Replacement by replacement: a nanobody against a Laribacter PepSY domain-containing protein

The target, a PepSY domain-containing protein from Laribacter, possibly one domain of it: MSPAPYAVALLAFSSTPVLADPPATPCTQAPRSEWMSDEKLLTAVRQQGYKLKRFDMERNCAEVEGWNAQGARVELRLDPTSARVVSCKYK
The starting binder, a nanobody of 122 residues: QVQLAESGGGLVQAGGSLRLSCAASGRDVIIFLMGWFRQAPGKERDFVAGITLSRGTTYYADSVKGRFTITRDNYKNTLYLQMDSLKPEDTAVYYCKGKYFDVITGLIDDVWGQGTLVTVSS

The predicted pose of the binder on its target:
């Protein structure tokens, strides 16, 4: 008798549409000791194909103003532990 | 083309205070670390204080802790050093230093100001 595979819990995520740019919510709850340095964050954003104009940190997010690879103006919020883009606002 | 311009140096009596300023200018750069160094005659340039862009984390040489305060106005790209309880051994040329990211080339480099003289008399 084969062991029944435990059903992988089907994580049916109901996603609601994002109707507006969210307020400045944190990008991570990780402590600041786990954040990448400014130098590494800037380099990682550049390596993802963005041109940077401005870089800042606010509410546990790395915030970048700049341009994407197509030249469109963007504002990014990134997780400072990984340089993962959490949100992108086109201008 | 990043430039740093220091100001605020001068002659002050021991126990007195001075505030140094460093105005940063330049296109297509992000200055992510700024600091103050000082050089007394015949000595090497020594670290005084530094501050990071993103976290505002401050670092101080042991010899100035509790007496000097570094701050940065990110909007104006201006670095300040408030120097209190000055001693004759604080006499030096004070240099502003920035570490920056060139947004065109993606390279990281350093820039120094020309220095401002602080003389502390007894």
């Amino acid at each position: 008798m084969s062991p029944a595979p435990y059903a992988v819990a089907l994580l049916a995520f109901s996603s609601t549409p994002v109707l507006a740019d969210p307020p400045a919510t944190p990008c991570t709850q990780a402590p600041r000791s786990e954040w990448m340095s400014d130098e590494k964050l800037l380099t990682a954003v550049r390596q993802q194909g963005y041109k940077l104009k401005r870089f800042d940190m606010e509410r546990n997010c790395a915030e970048v103003e700049g341009w994407n690879a197509q030249g469109a103006r963007v504002e990014l919020r990134l997780d400072p532990t990984s340089a993962r883009v959490v949100s992108c606002k086109y201008k | 083309q990043v430039q740093l311009a220091e100001s605020g140096g001068g002659l002050v009596q021991a126990g007195g205070s001075l505030r140094l300023s460093c105005a940063a200018s330049g296109r297509d750069v992000i200055i992510f670390l700024m600091g103050w160094f000082r050089q007394a005659p015949g000595k090497e340039r020594d670290f005084v204080a530094g501050i990071t862009l993103s976290r505002g984390t401050t670092y101080y040489a042991d010899s100035v802790k509790g007496r000097f305060t570094i701050t940065r106005d990110n909007y104006k790209n201006t670095l300040y050093l408030q120097m209190d309880s000055l001693k004759p051994e604080d006499t030096a040329v004070y240099y502003c230093k920035g570490k920056y990211f060139d947004v065109i080339t993606g390279l990281i480099d350093d820039v120094w100001g020309q220095g401002t003289l602080v003389t502390v008399s007894s």

Numbering runs sequentially along each chain as shown. Every structure and every outcome here is computed, by comparing modelled interfaces; nothing is measured.

The site on the target combines a helix, a strand and the loops beside them. The helix contributes Asp38, Glu39, Leu41, Leu42, Thr43 and Arg46, and the strands contribute Lys53, Arg54, Phe55, Asp56 and Met57. Trp35, Met36, Ser37 and Leu52 lie in loops. The surface is therefore mixed: greasy patches around Leu42, Leu52 and Phe55, acidic groups at Asp38 and Glu39, and a basic one at Arg46.

In the starting model, all three binder loops take part. In CDR1, Ile30 lies against target Leu42, Leu52, Arg54 and Phe55, while Phe32 covers Asp38, Glu39 and Leu42. In CDR2, Leu53 and Ser54 hydrogen-bond to Asp38, and Arg55 rests on Trp35. In CDR3, Phe101 sits among Leu42, Arg46 and Leu52, Val103 touches Leu52, and Ile108 meets Glu39. Each step below starts from the best design so far, called the baseline.

Step 1. The replacements are I30P + S54G + G106I, one in each loop. Ile30 touches target Leu42, Leu52, Arg54 and Phe55. Ser54 hydrogen-bonds to Asp38 through both its backbone and its side chain, and also rests on Phe55 and Met57. Gly106, in CDR3, only grazes Arg46. The I30P + S54G + G106I mutant is predicted to bind the target far less avidly than the baseline, which stays as it is. The model finds no trustworthy placement for the new residues, so their contacts cannot be described. The set removes both greasy and polar side chains, which may explain the loss, but the blame cannot be divided among the three.

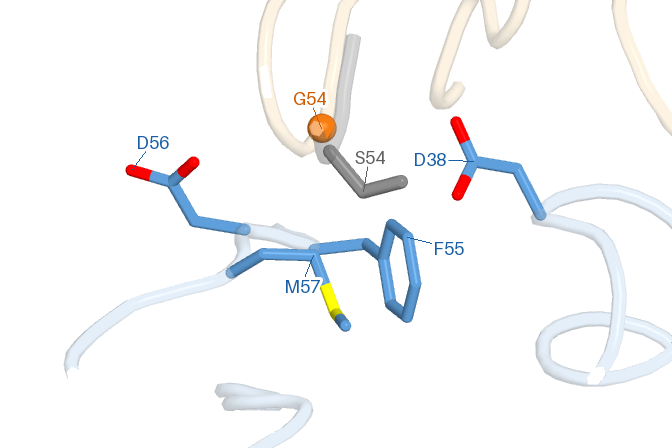
S54G, with the variant laid onto the earlier design's pose: the old side chain is gray, the new one orange, and target Asp38, Phe55, Asp56 and Met57 are blue. The close-ups each come from a single predicted structure, whose polar contacts are dashed; the text follows the consensus of the predictions, so the two can differ.

Step 2. The replacements are I30T + R55S + G106S. Ile30 and Gly106 have the contacts just described, and Arg55, in CDR2, lies against target Trp35. The binder is changed by I30T + R55S + G106S, and the expected consequence for binding is impairment, plain rather than drastic. The baseline stays. Again the new residues have no reliable placement. Thr is more polar than Ile, and Ser is shorter than Arg and uncharged, so either could cost something, but this step cannot separate them.

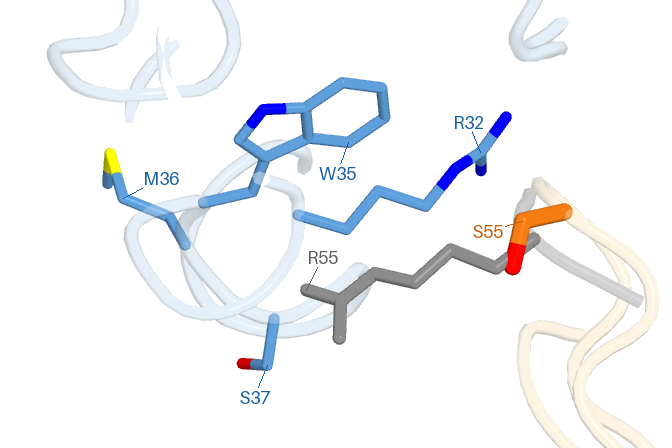
R55S, with the variant laid onto the earlier design's pose, beside target Arg32, Trp35, Met36 and Ser37.

Step 3. The replacement is K99R, near the start of CDR3. Lys99 has no steady contact with the target. Benchmarked against the baseline, the K99R variant ranks about equally for predicted binding, and it is not carried forward. Arg99 makes no steady contact either. The modelled pose shifts, and Phe101 loses its contact with target Leu52. One positive charge replaces another at a position away from the interface, which probably accounts for the small effect.

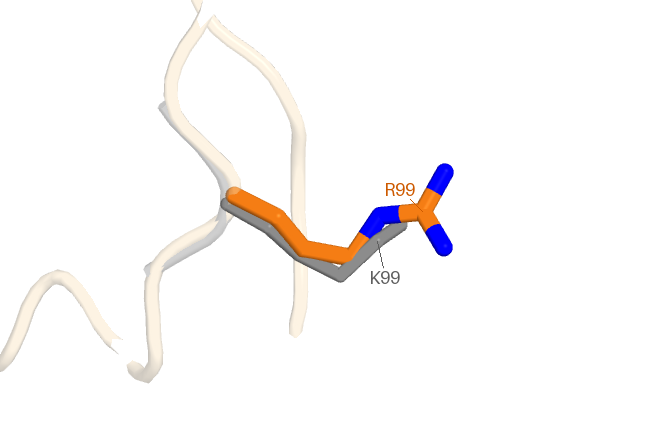
K99R, with no target residue close enough to be drawn.

Step 4. The replacements are I30L + F32L + S54G. Ile30 sits on the greasy patch of target Leu42, Leu52 and Phe55, and also on Arg54. Phe32 covers Asp38, Glu39 and Leu42, and Ser54 is hydrogen-bonded to Asp38. Looking at I30L + F32L + S54G, the modelled verdict on binding is strongly unfavorable, and the baseline stays. None of the three new residues is placed with confidence. Both Leu replacements keep a nonpolar side chain, whereas Gly gives up the Ser hydroxyl, so the loss at position 54 is a suspect, though not an isolated one.

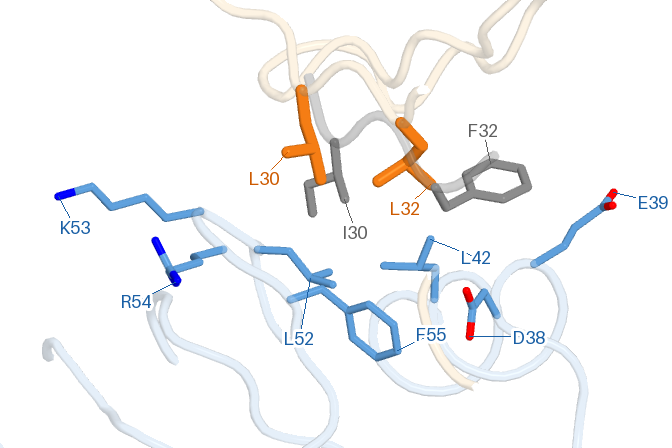
I30L and F32L, with the variant laid onto the earlier design's pose, near target Asp38, Glu39, Leu42, Leu52, Lys53, Arg54 and Phe55.

Step 5. The replacement is D109G, late in CDR3. Asp109 has no steady contact with the target. The D109G mutant is predicted to bind the target more avidly than the baseline, and it becomes the new baseline. Gly109 makes no steady contact either, so the contacts do not explain the gain.

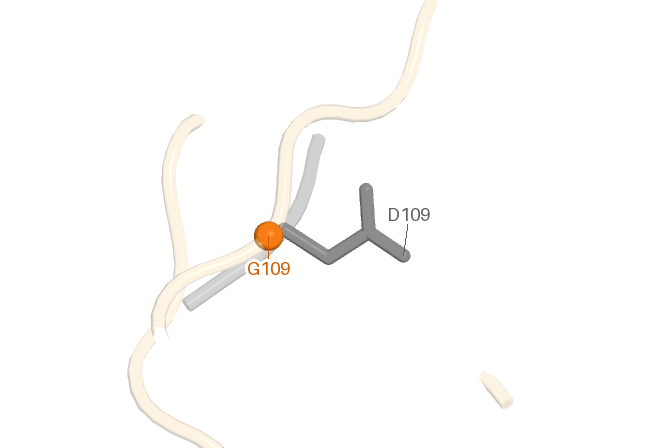
D109G, with no target residue close enough to be drawn.

Step 6. The replacement is F101L, in CDR3. Phe101 fits among target Leu42, Arg46 and Leu52. The binder is changed by F101L, and what is expected for binding is impairment, so the baseline keeps Phe101. Leu101 still touches Leu42 and Arg46 but no longer reaches Leu52. Elsewhere, Ile30 loses Arg54 and the backbone of Ile104 loses its hydrogen bond to Arg46, while the backbone of Leu53 gains one to Asp38. The likely reason is size: Leu is smaller than Phe and covers less of this patch.

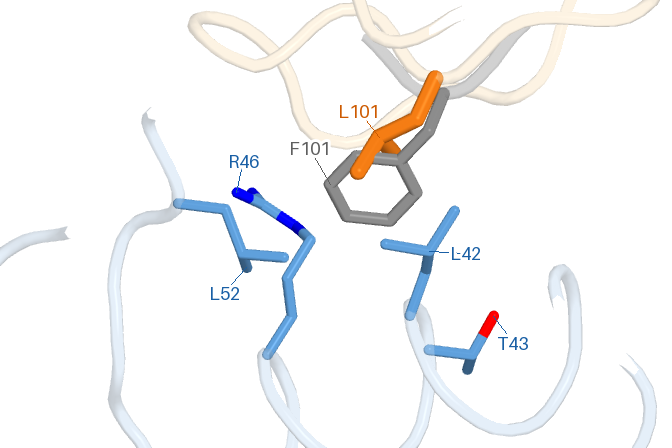
F101L among target Leu42, Thr43, Arg46 and Leu52.

Step 7. The replacement is F32D, in CDR1. Phe32 lies over target Asp38, Glu39 and Leu42. Benchmarked against the baseline, the F32D variant ranks far lower for predicted binding, and the baseline stays. The model gives Asp32 no dependable position. Asp gives up the nonpolar bulk that covers Leu42, and it also brings a negative charge towards two acidic residues, so the loss is chemically plausible.

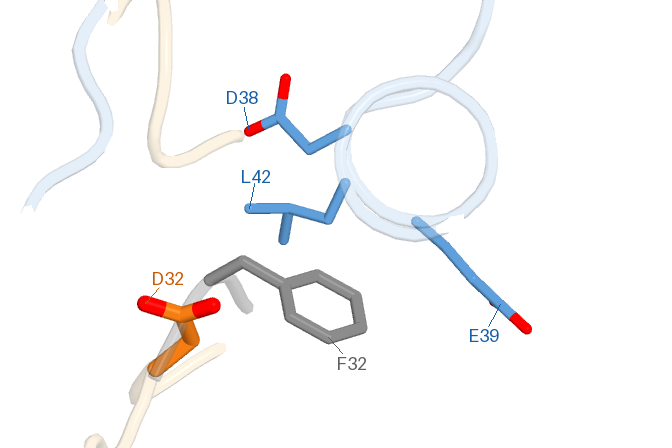
F32D, with the variant laid onto the earlier design's pose, near target Asp38, Glu39 and Leu42.

Step 8. The replacement is R55K, in CDR2. In the current baseline, Arg55 forms a salt bridge with target Asp38 and rests on Met57, although target Arg32, of like charge, is close by. Looking at R55K, the modelled verdict on binding is unfavorable, and Arg55 stays in the baseline. The Lys55 side chain hydrogen-bonds to the backbone of target Arg32 and Trp35 and lies against Trp35, but the salt bridge to Asp38 is gone. Ile30 also loses its contact with Arg54. The positive charge is kept, so the lost pairing with Asp38 is the likelier cost.

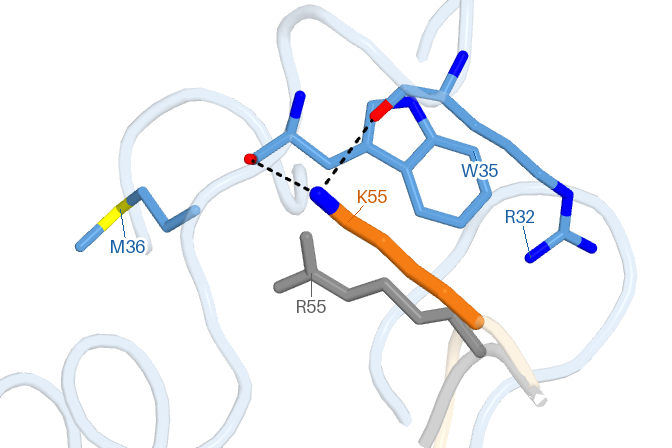
R55K, with the old binder laid onto the new pose, near target Arg32, Trp35 and Met36.

Step 9. The replacement is I108G, towards the end of CDR3. Ile108 rests on target Glu39. The I108G mutant is predicted to bind the target far less avidly than the baseline, which is unchanged. Gly108 has no dependable placement. Gly has no side chain beyond a hydrogen, so the simplest inference is that the nonpolar bulk of Ile is missed.

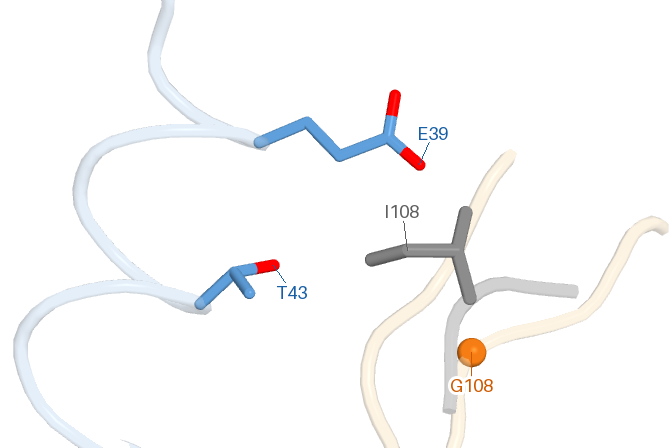
I108G near target Glu39 and Thr43.

Step 10. The replacement is I108Y, at the same position, where Ile108 rests on target Glu39. The binder is changed by I108Y, and the expected result for binding is severe impairment, so Ile108 remains. Tyr108 is not confidently placed. It is larger than Ile and carries a polar hydroxyl, so it may be too bulky here, just as Gly may be too small.

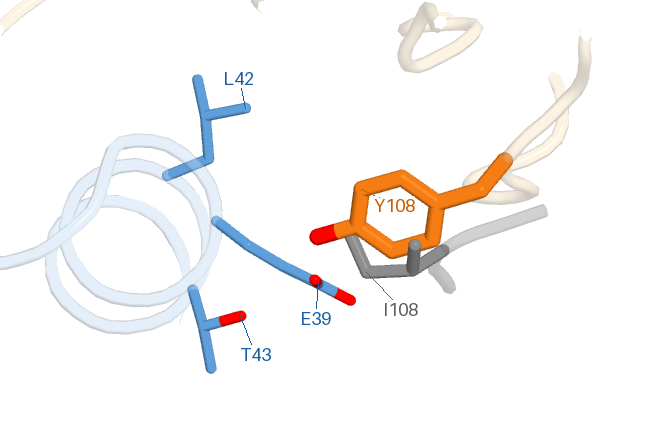
I108Y near target Glu39, Leu42 and Thr43.

Step 11. The replacement is V103T, in the middle of CDR3. In the current baseline, Val103 makes only marginal contact with target Arg46, Lys51 and Leu52. Benchmarked against the baseline, the V103T variant ranks higher for predicted binding and becomes the new baseline. Thr103 now lies firmly against Leu52, and its backbone hydrogen-bonds to Arg46. Thr is close to Val in size, so the swap may be easy to accommodate; the new hydrogen bond comes from the backbone, not from the added hydroxyl.

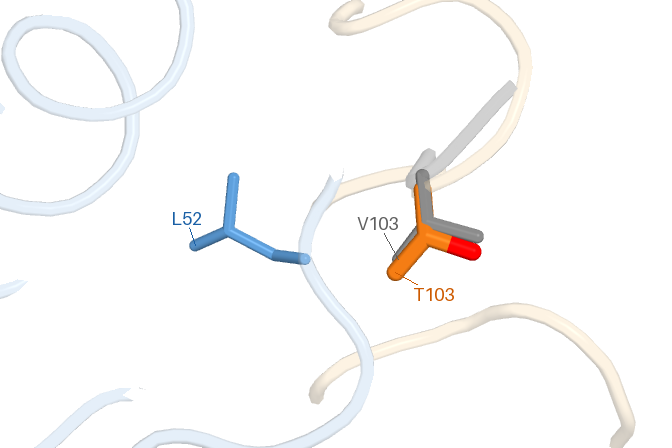
V103T beside target Leu52.

Step 12. The replacement is T105E, also in CDR3. Thr105 only brushes target Arg46. Looking at T105E, the modelled verdict on binding is strongly unfavorable, and the baseline keeps Thr105. Glu105 makes no steady contact, and the backbone hydrogen bond from Thr103 to Arg46 disappears. A negative charge near Arg46 might have been expected to help, but no salt bridge appears, and the contacts explain the size of the loss only in part.

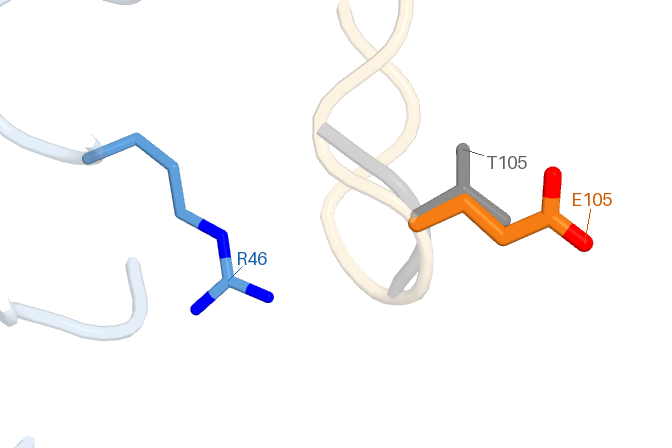
T105E near target Arg46.

Step 13. The replacement is F32R, in CDR1, where Phe32 covers target Asp38, Glu39 and Leu42. The F32R mutant is predicted to bind the target far less avidly than the baseline, which stays. Arg32 of the binder has no reliable placement. Its positive charge would seem to suit two acidic neighbours, yet it fares as badly as the negative charge of Asp did. The shared feature is a charged side chain in place of a nonpolar one, which is the likelier problem.

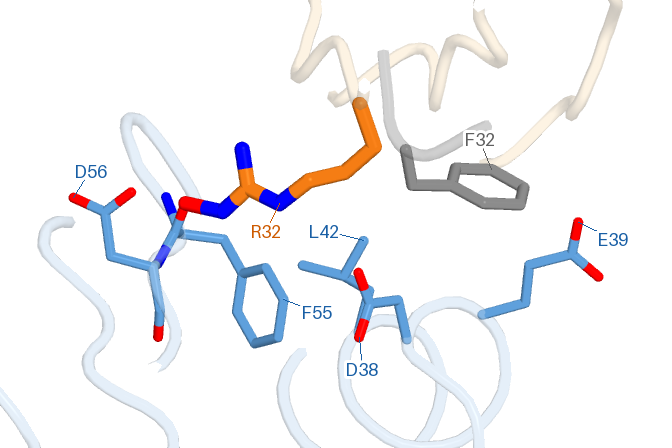
F32R near target Asp38, Glu39, Leu42, Phe55 and Asp56.

Step 14. The replacement is F101W, in CDR3, where Phe101 sits among target Leu42, Arg46 and Leu52. The binder is changed by F101W, and the expected outcome for binding is severe impairment, so Phe101 remains in the baseline. Trp101 has no confident placement. Trp is aromatic like Phe but larger, so size is the likely difficulty, as it was in the other direction with Leu.

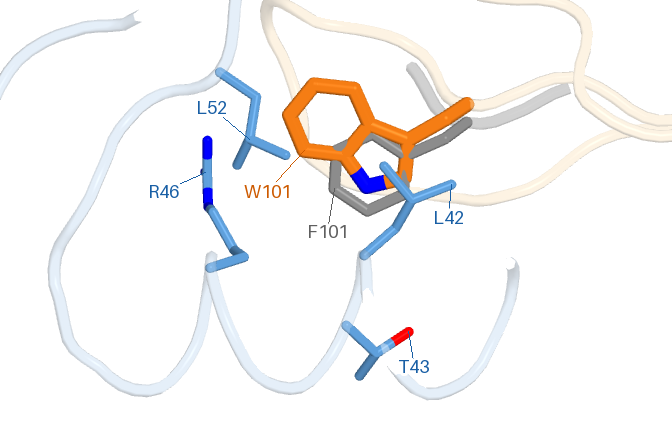
F101W, with the variant laid onto the earlier design's pose, near target Leu42, Thr43, Arg46 and Leu52.

Step 15. The replacement is I30V, in CDR1, where Ile30 spans target Leu42, Leu52, Arg54 and Phe55. Benchmarked against the baseline, the I30V variant ranks far lower for predicted binding, and Ile30 stays. Val30 keeps only Leu42 and Phe55. Arg55 loses its salt bridge with Asp38 and its hydrogen bond to the backbone of Met36, and Phe101 loses Leu52. New contacts from Leu53 to Asp38 and Phe55, and from the Ser54 backbone to target Arg32, do not make up for this. Val is slightly smaller than Ile, which probably explains its shorter reach.

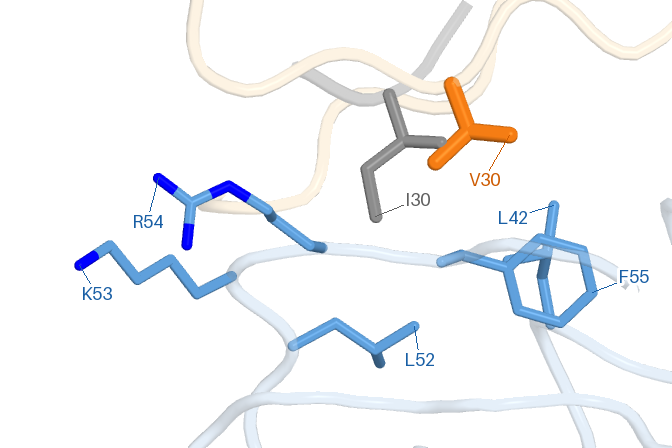
I30V near target Leu42, Leu52, Lys53, Arg54 and Phe55.

Step 16. The replacement is F32L, in CDR1, where Phe32 covers target Asp38, Glu39 and Leu42. Looking at F32L, the modelled verdict on binding is about neutral, and the baseline keeps Phe32. Leu32 touches only Glu39. Lys99 gains a salt bridge with Glu39 and Phe101 gains Thr43, while Ile30 loses Leu52 and the Thr103 backbone loses its bond to Arg46. Leu is still nonpolar, which may be why it is tolerated where Asp and Arg are not.

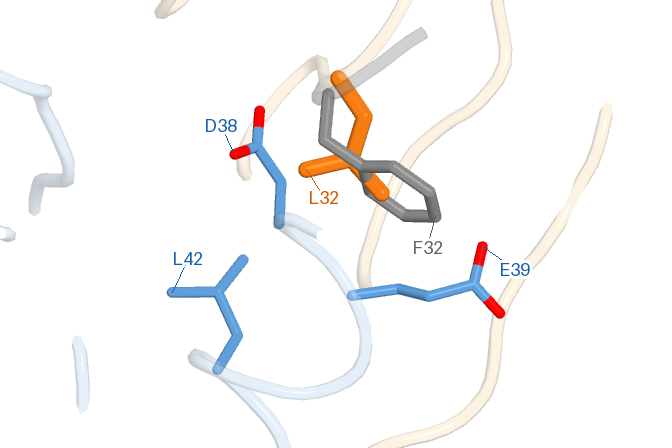
F32L near target Asp38, Glu39 and Leu42.

Step 17. The replacements are F32Y + T57I + G109D. Phe32 covers target Asp38, Glu39 and Leu42; Thr57, in CDR2, and Gly109, in CDR3, have no steady contact. The F32Y + T57I + G109D mutant is predicted to bind the target more avidly than the baseline, and it takes over that role. Tyr32 keeps all three contacts of Phe32, Ile57 and Asp109 still touch nothing steadily, and Arg55 gains Met57. Tyr retains the aromatic ring, which fits the preserved contacts, but the gain belongs to the set and cannot be assigned to any one member.

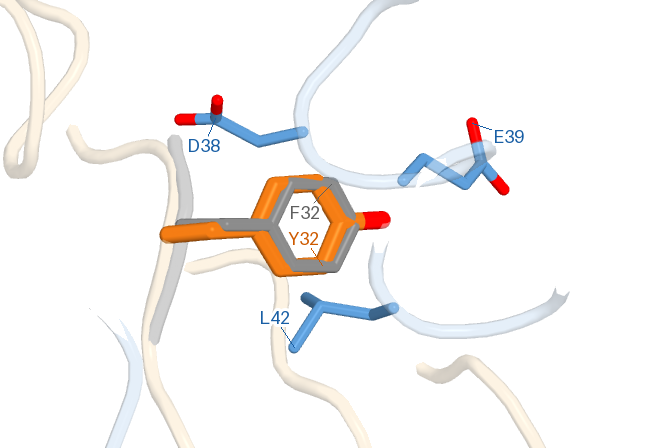
F32Y near target Asp38, Glu39 and Leu42.

The design from step 17 is the overall best, and its predicted binding is far better than that of the start. Because Asp109 has returned, it differs from the start only by F32Y, T57I and V103T: QVQLAESGGGLVQAGGSLRLSCAASGRDVIIYLMGWFRQAPGKERDFVAGITLSRGITYYADSVKGRFTITRDNYKNTLYLQMDSLKPEDTAVYYCKGKYFDTITGLIDDVWGQGTLVTVSS

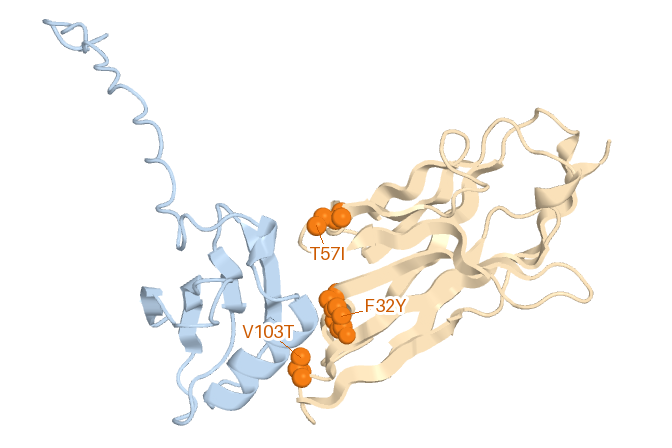
The whole final complex, with the target pale blue, the binder pale orange, and the side chains that differ from the start shown as orange spheres.

What this target wants from a binder, as far as the predictions go, is a nonpolar core with a few well-placed polar contacts. At position 30 they favor Ile, which reaches Leu42, Leu52 and Phe55. Val alone is much worse; Pro, Thr and Leu appear only in losing sets, so their own effects remain open. Position 32 favors a nonpolar or aromatic side chain over Asp38, Glu39 and Leu42. Leu matches Phe, Tyr belongs to a winning set, and either charge is strongly disfavored.

In CDR2, Arg55 is favored for its salt bridge with Asp38, and Lys is not an equal substitute. Ser54 is worth keeping for its hydrogen bond to Asp38, although Gly was tried there only alongside other replacements.

In CDR3, position 101 favors Phe, with Leu apparently too small and Trp too large for the patch formed by Leu42, Arg46 and Leu52. Position 108 favors Ile against Glu39, over both Gly and Tyr. Thr is favored at 103, where the backbone can bond to Arg46, and Glu at 105 is best avoided despite that neighbour's positive charge.

Away from the contacts, the guidance is weaker. Lys99 and Arg99 are nearly interchangeable. At position 109, Gly helps on its own, yet Asp returns within a set that also gains, so neither is clearly preferred. The general lesson is that matching charges on paper is not enough: the predictions favor keeping the greasy contacts filled at the right size, and using charge where it forms a definite pair, as Arg55 does with Asp38.